The target is a tetratricopeptide repeat protein from Chryseobacterium.

Target sequence: MKLKNGFGLSKNLKFLRQQMLKNDFKDANKIFNKISKDDKNFSLTEDEVNSWGYQLIEQGKKNEAMEIFKLNTLLFPKSSNVYDSYGEILETLGNRKEAIINYRKSLELNPDNTNAANYLKDKK

Starting nanobody, numbered sequentially along the chain: QVQLVETGGGLVQPGGSLRLSCTASGFTSRKLSMNWVRQAPGKGLEWLSRIKNANGETKYADSVKGRFTISRDNAKNTLYLQMNSLQPDDTAVYFCARGYSGGGFDINGLFSWGQGTQVTVSS

The two are predicted to dock like this:
Amino acid sequence: MKLKNGFGLSKNLKFLRQQMLKNDFKDANKIFNKISKDDKNFSLTEDEVNSWGYQLIEQGKKNEAMEIFKLNTLLFPKSSNVYDSYGEILETLGNRKEAIINYRKSLELNPDNTNAANYLKDKK
Amino acid sequence: QVQLVETGGGLVQPGGSLRLSCTASGFTSRKLSMNWVRQAPGKGLEWLSRIKNANGETKYADSVKGRFTISRDNAKNTLYLQMNSLQPDDTAVYFCARGYSGGGFDINGLFSWGQGTQVTVSS
Repeated sequence: MKLKNGFGLSKNLKFLRQQMLKNDFKDANKIFNKISKDDKNFSLTEDEVNSWGYQLIEQGKKNEAMEIFKLNTLLFPKSSNVYDSYGEILETLGNRKEAIINYRKSLELNPDNTNAANYLKDKK
Repeated sequence: QVQLVETGGGLVQPGGSLRLSCTASGFTSRKLSMNWVRQAPGKGLEWLSRIKNANGETKYADSVKGRFTISRDNAKNTLYLQMNSLQPDDTAVYFCARGYSGGGFDINGLFSWGQGTQVTVSS
């Protein structure tokens, strides 16, 4: 059995995904802002956006994943977890300076984030 | 590219048992979980269970708690669902999927779905 493209995705995430693909993942924040202006009930969860980022990594689309994780920091700026995931992709892509900044932000928002704390132990 | 393949489905009598397997490739991140989801005929997707990659912590939907057990064999990169005391309303296509480990029951956050395996419980 073959599953349809977008199987299991929310309506809103399917729409965002289509707009992002159309624009080659450029200007994600502008795309989201336009959608939100046109539909004030448009919403996403942190988890579904994060999961899409990890799916992109598994597909070998690490730069696209970085754009999606960056977007999630703008959507949920007070979530420790979005900065943790953004830091992870930045480190994977070799951008250690920015990875450290984001992991520090993650730890500021949640001092109990052991993943961020462990990352930062050796990064002084 | 990640591929998930479910096996072990089939026809079973009420009260019976089956063990489903999900073989995964490209499995990489401690931030992820592995999940079981089912879709009964004409119904939507129902999340059943997840196991976190980082620490093996499990969670179950109330509808299957006590009857179903999720487990994994890291050496074989395989996820299992042991299903006991099966009843006709457990008839469904069963899928495994990856998810972000923070939210276990958010079906919209699941990705890299397998193609599913049919389970039919009928006398």

All structures and outcomes described here were predicted by computation, and none was measured in an experiment.

## Mutant 1: Y100W/F111S

The double edit Y100W/F111S came out behind the starting sequence in the prediction. Both positions lay in the binder's CDR3 loop. Tyr100 had rested against target Asp47, Asn50, Ser51 and Tyr54 and hydrogen-bonded to Asn81, while Phe111 had covered target Ser51, Tyr54, Gln55 and Glu58. Enlarging one ring and removing the other plausibly spoiled this fit, but the mutant could not be placed reliably, and neither edit could be blamed alone.

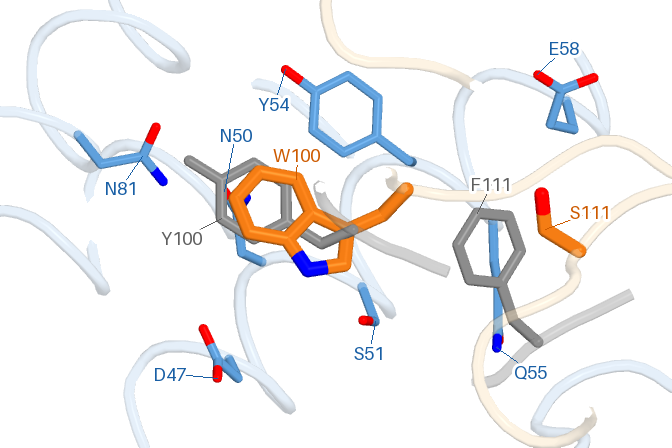
Y100W/F111S near target Asp47, Tyr54, Glu58 and Asn81, with old side chains gray, new ones orange and target residues blue. Dashes in these pictures mark polar contacts in a single prediction; the text goes by what most predictions agree on, which may be fewer bonds.

## Mutant 2: K31V/F111Q

K31V/F111Q brought a large predicted loss. Binder Lys31, in CDR1, had formed salt bridges with target Asp84 and Glu88 and had both packed against and hydrogen-bonded to Tyr54. Valine lacked its charge and reach, while glutamine replaced the Phe111 ring with a polar amide. No dependable pose emerged, and either change could have been responsible.

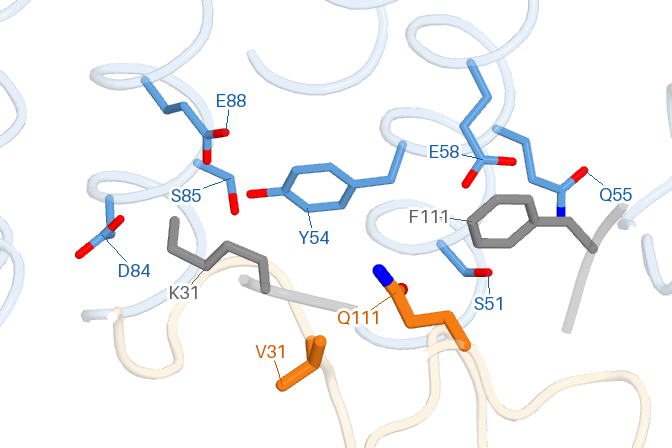
K31V/F111Q with target Tyr54, Glu58, Asp84 and Glu88.

## Mutant 3: Y100M

With Y100M alone, predicted affinity decreased sharply. Methionine was hydrophobic, but offered neither a flat ring for the target helix around Ser51 nor a hydroxyl for target Asn81. These missing features were a likely cause, although the mutant's binding geometry remained uncertain.

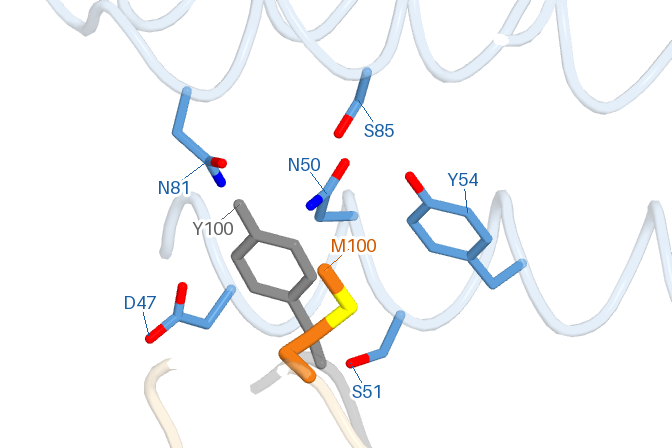
Y100M beside target Asp47, Asn50, Ser51, Tyr54 and Asn81.

## Mutant 4: K31Y

K31Y fell far behind the parent sequence in the prediction and yielded no trustworthy pose. A bulky, neutral tyrosine could not replace the salt bridges to target Asp84 and Glu88, which suggested that this acidic patch favored a flexible, positively charged partner.

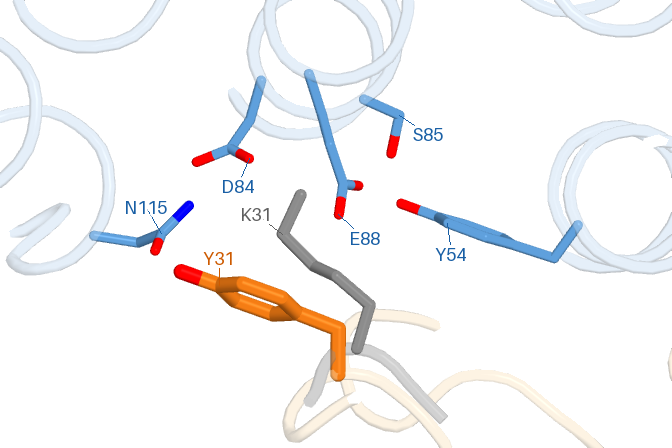
K31Y laid onto the parent's pose, near target Tyr54, Asp84 and Glu88.

## Mutant 5: S29D/F111Y

A predicted loss followed S29D/F111Y. Binder Ser29, in CDR1, had only grazed target Tyr54 and Glu88. Aspartate there may have been unwelcome near the glutamate, or the added hydroxyl at binder position 111 may have fitted poorly where phenylalanine had packed. The complex was too uncertain to distinguish these explanations.

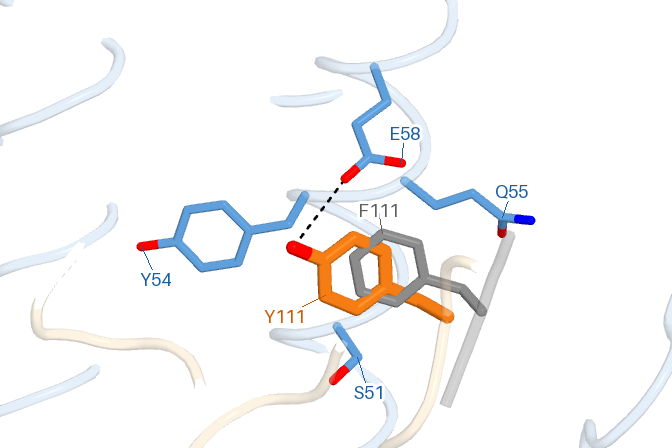
The F111Y edit with target Ser51, Tyr54, Gln55 and Glu58.

## Mutant 6: R98L/F111D

Predicted affinity decreased greatly for R98L/F111D. Both CDR3 residues had met target Glu58, Arg98 through a salt bridge and Phe111 through packing. The pair of edits removed a positive charge and introduced a negative one near that acid. Repulsion was a reasonable inference, though there was no reliable structure to support it.

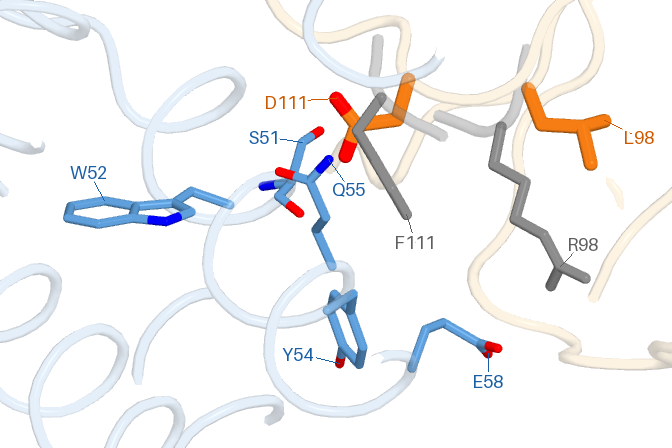
R98L/F111D near target Tyr54, Gln55 and Glu58.

## Mutant 7: G103L

G103L, in CDR3, produced a large predicted gain. Glycine had scarcely reached target Asp47, whereas leucine packed against both Asp47 and Ser51, on the helix already engaged by binder Tyr100.

The pose also shifted. Binder Ser29 gained a hydrogen bond to target Glu88, and binder Lys31 traded its hydrogen bond with target Tyr54 for one with Asn81 while adding packing against Asp84. Framework residues Leu45 and Phe95 let go of target Phe7 and Leu3, respectively. The benefit probably reflected the added packing together with this rearrangement. The mutant became the parent sequence.

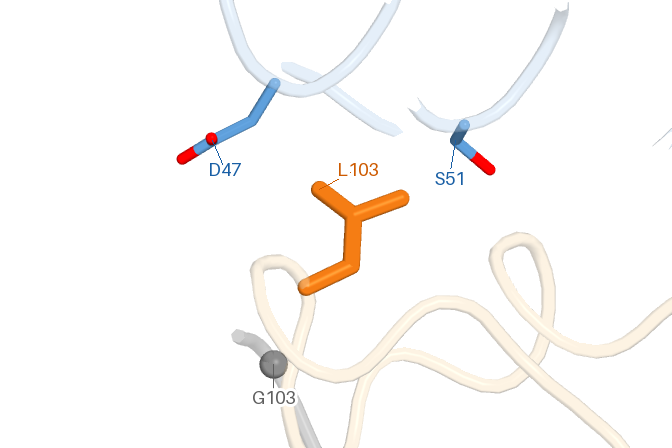
G103L with target Asp47 and Ser51, the old binder laid onto the new pose.

## Mutant 8: Y100F

Against the new parent, Y100F came out far behind in the prediction. Binder Tyr100 had by now been hydrogen-bonding to both Asn50 and Asn81 of the target. Phenylalanine lacked only the hydroxyl, yet no convincing pose remained, implying that the ring was insufficient without its polar tip.

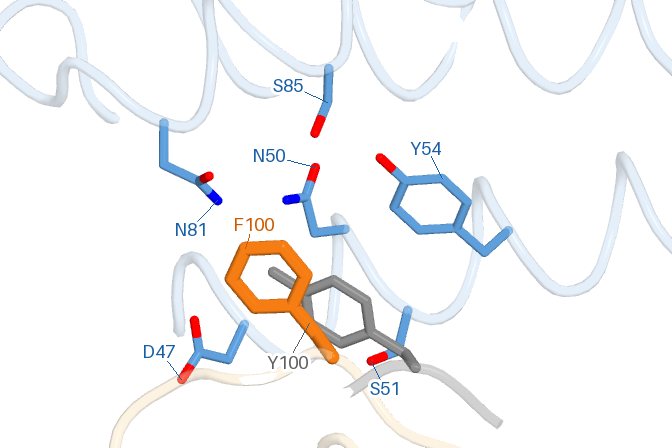
Y100F beside target Asn50, Tyr54 and Asn81.

## Mutant 9: N108H

The CDR3 edit N108H caused a large predicted loss. Asparagine had leaned on target Gly8; histidine hydrogen-bonded to the backbone of Gly8 and Ser10 and packed against Leu9 and Ser10. The binder shifted, recovering the framework contacts with target Leu3 and Phe7 and the salt bridge from its Lys31 to target Glu88.

However, binder Ser29 and Lys31 lost their hydrogen bonds to target Glu88 and Asn81, and binder Leu103 left target Ser51. The new local contacts apparently came at the expense of the arrangement that had accompanied G103L.

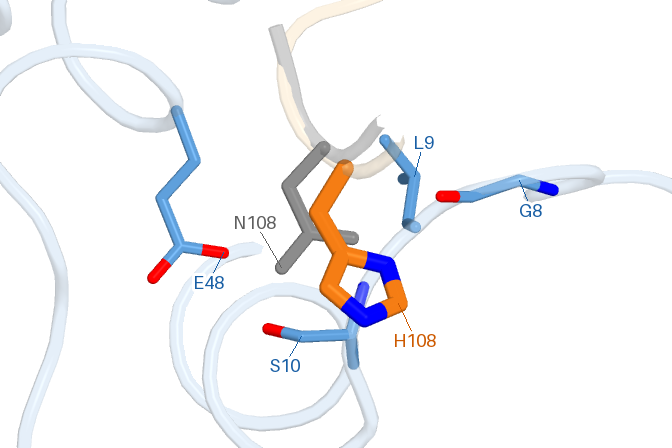
N108H with target Gly8, Leu9, Ser10 and Glu48, the old binder laid onto the new pose.

## Mutant 10: S33A

Predicted affinity increased with S33A. Neither serine nor alanine at this CDR1 position touched the target consistently, so the contacts did not explain the gain. The edit joined G103L in the parent sequence.

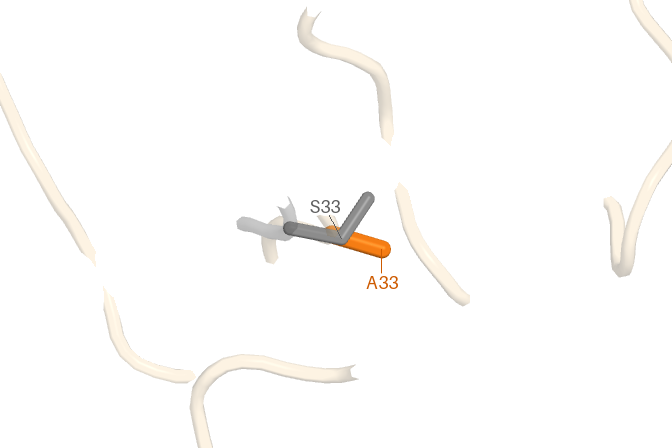
S33A, with no target residue close enough to be drawn.

## Mutant 11: M34E/N53L

M34E/N53L came out ahead in the prediction. Binder positions 34, in CDR1, and 53, in CDR2, made no lasting target contact before or after. Elsewhere, binder Val2 gained a backbone-to-backbone hydrogen bond with target Glu58, and binder Trp113 settled against target Met1. The effect seemed indirect and could not be assigned to either edit. Both were carried forward.

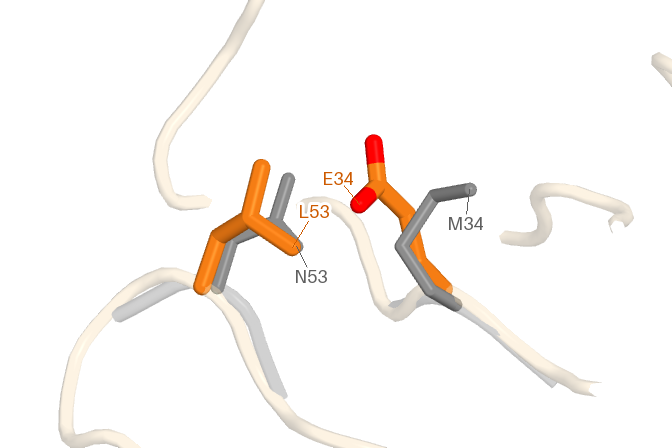
M34E/N53L, with no target residue near enough to show.

## Mutant 12: G109L

G109L left predicted affinity about the same. This CDR3 glycine had brushed target Ser51, and leucine instead lay against Gly8. Target Met1 gained contacts with binder Gln39 and Leu45 but lost the one with Trp113, perhaps an even exchange. The edit was not kept.

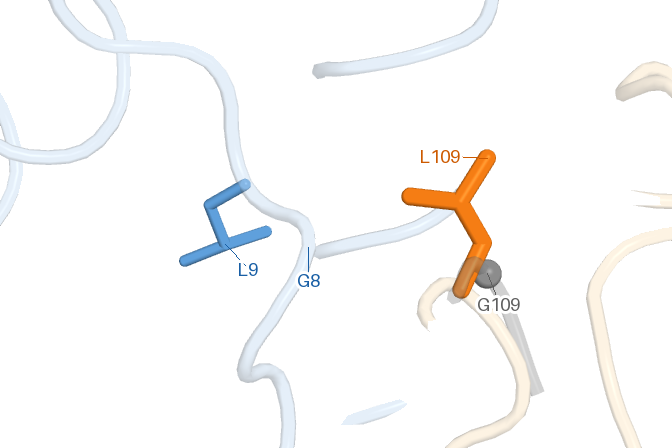
G109L next to target Gly8 and Leu9.

## Mutant 13: Y100T

Y100T led to a steep predicted loss. Threonine still touched target Ser51 and Tyr54, but lost the packing against Asp47 and Asn50 and the hydrogen bonds to Asn50 and Asn81. Binder Leu103 and Trp113 also parted from target Ser51 and Met1, respectively. Taken with Y100F, this suggested that the site needed a hydroxyl held out at the end of a ring.

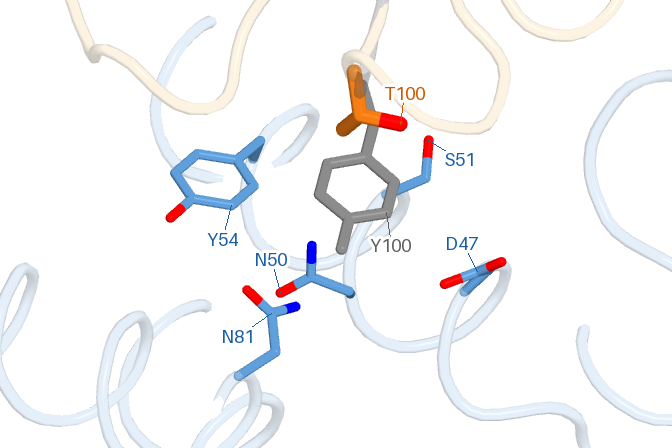
Y100T among target Asp47, Asn50, Ser51, Tyr54 and Asn81.

## Mutant 14: Y100K/I107V

The prediction put Y100K/I107V far behind the parent sequence, without a well-defined pose. Binder Ile107, in CDR3, had made only glancing contact with target Phe7. Given the other results at position 100, losing the tyrosine was the likelier cause, although the two edits were not tested separately.

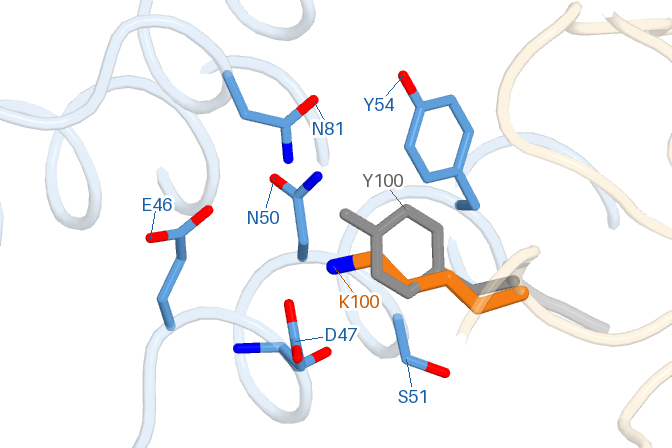
The Y100K edit laid onto the parent's pose, near target Asp47, Asn50, Tyr54 and Asn81.

## Mutant 15: F105D

F105D made no appreciable difference to predicted affinity. Neither residue at this CDR3 position held a steady contact with the target, which may explain why so drastic a chemical change was tolerated. The parent sequence retained Phe105.

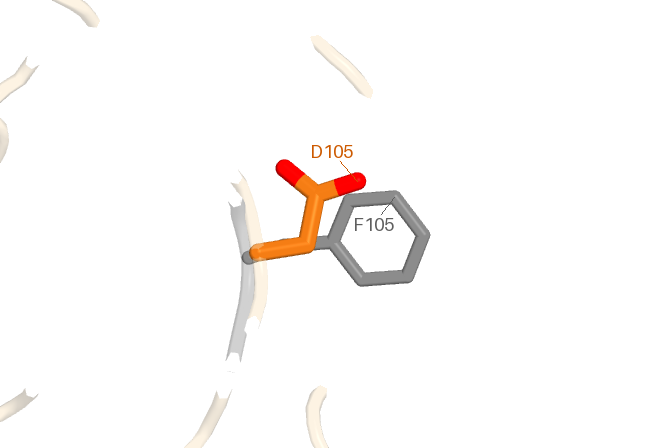
F105D, with no target residue within drawing range.

## Mutant 16: S29E

S29E finished about level with the parent in the prediction. Serine's hydrogen bond to target Glu88 gave way to glutamate packing against Tyr54 and Ile57, with its negative charge close to Glu88. Binder Phe27 lost its own packing on Tyr54 and Ile57, while binder Arg30 gained salt bridges to target Asp84 and Glu88 and packing against Asn115. Gains and losses appeared to cancel, and the edit was not carried forward.

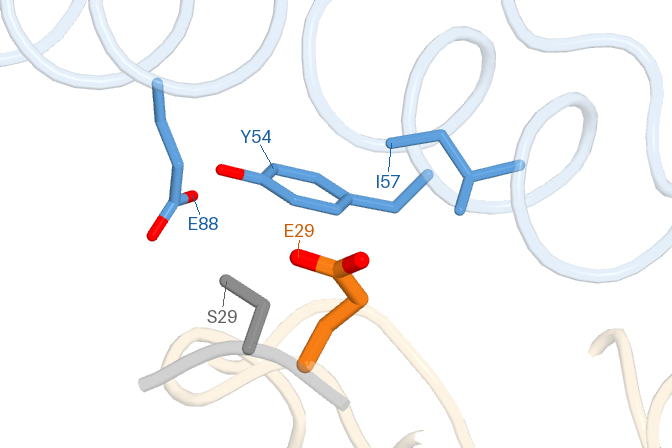
S29E with target Tyr54, Ile57 and Glu88.

## Mutant 17: F27K

Predicted affinity was essentially unchanged by the CDR1 edit F27K. Phenylalanine had lain against target Tyr54 and Ile57, whereas lysine merely skimmed Thr92. New packing of binder Ser29 on target Tyr54, and of binder Arg30 on target Asn115, may have compensated. The parent sequence stayed as it was.

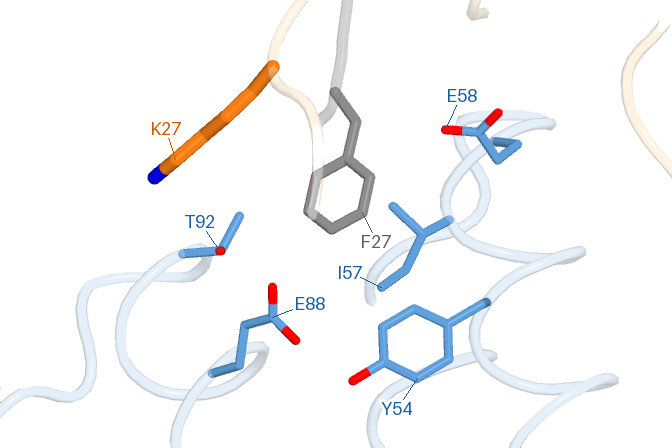
F27K near target Tyr54, Ile57 and Thr92.

## Mutant 18: F27L/F111K

F27L/F111K gave a large predicted loss, and its placement on the target was unresolved. Both binder rings had contacted target Tyr54, with Phe27 also meeting Ile57 and Phe111 meeting Gln55 and Glu58. Because position 27 had tolerated lysine, the loss of Phe111 was the stronger suspect, though no mutant isolated it.

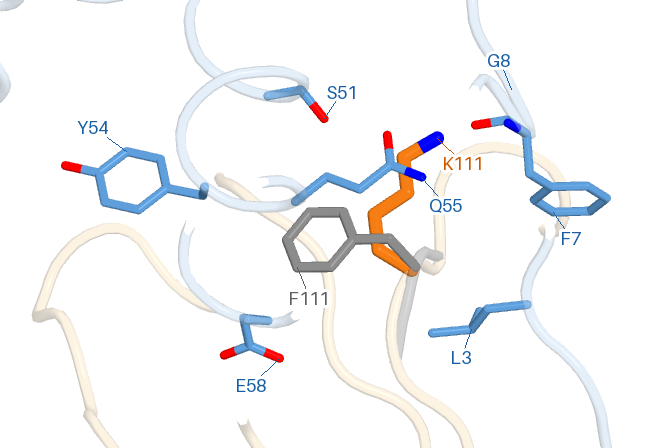
The F111K edit laid onto the parent's pose, near target Tyr54, Gln55 and Glu58.

## The final design

The best design was mutant 11, which carried S33A/M34E/N53L/G103L. It came out far ahead of the start in the prediction, with a confidently modelled interface.

Final sequence: QVQLVETGGGLVQPGGSLRLSCTASGFTSRKLAENWVRQAPGKGLEWLSRIKLANGETKYADSVKGRFTISRDNAKNTLYLQMNSLQPDDTAVYFCARGYSGLGFDINGLFSWGQGTQVTVSS

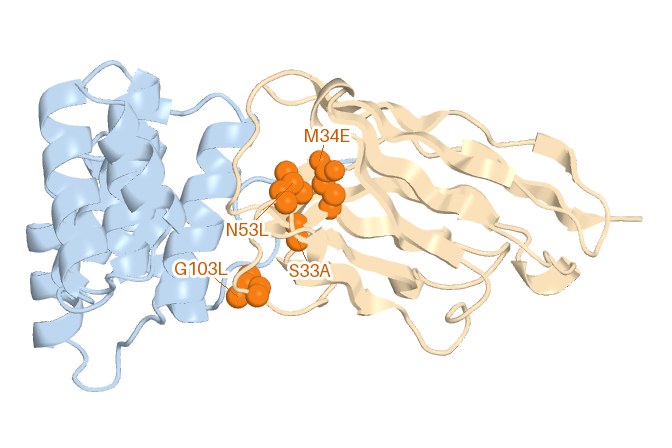
The whole final complex, with the target pale blue, the binder pale orange and the side chains that differ from the start as orange spheres.

## What the predictions favored

The predictions favored a binder that covered the target helix from Asp47 to Glu58 and met the nearby acids with positive charges. The clearest preference was for tyrosine at binder position 100, supplying a ring for packing and hydrogen bonds to target Asn50 and Asn81. Leucine at 103 extended the packing over target Asp47 and Ser51, and lysine at 31 suited the patch around target Asn81, Asp84 and Ser85.

Binder Arg98, paired with target Glu58, and binder Phe111, against target Tyr54, Gln55 and Glu58, also appeared worth preserving, although that evidence came only from double edits. Binder Ala33 and the Glu34/Leu53 pair were favored without steady target contacts of their own.

The changes to avoid were replacing binder Tyr100, even with phenylalanine, exchanging Lys31 for a neutral residue, and probably disturbing Arg98 or Phe111. Histidine at 108 was also disfavored, adding local contacts while others were lost across the interface. Binder positions 27, 29, 105 and 109 each tolerated the substitution tried there alone, with no predicted gain.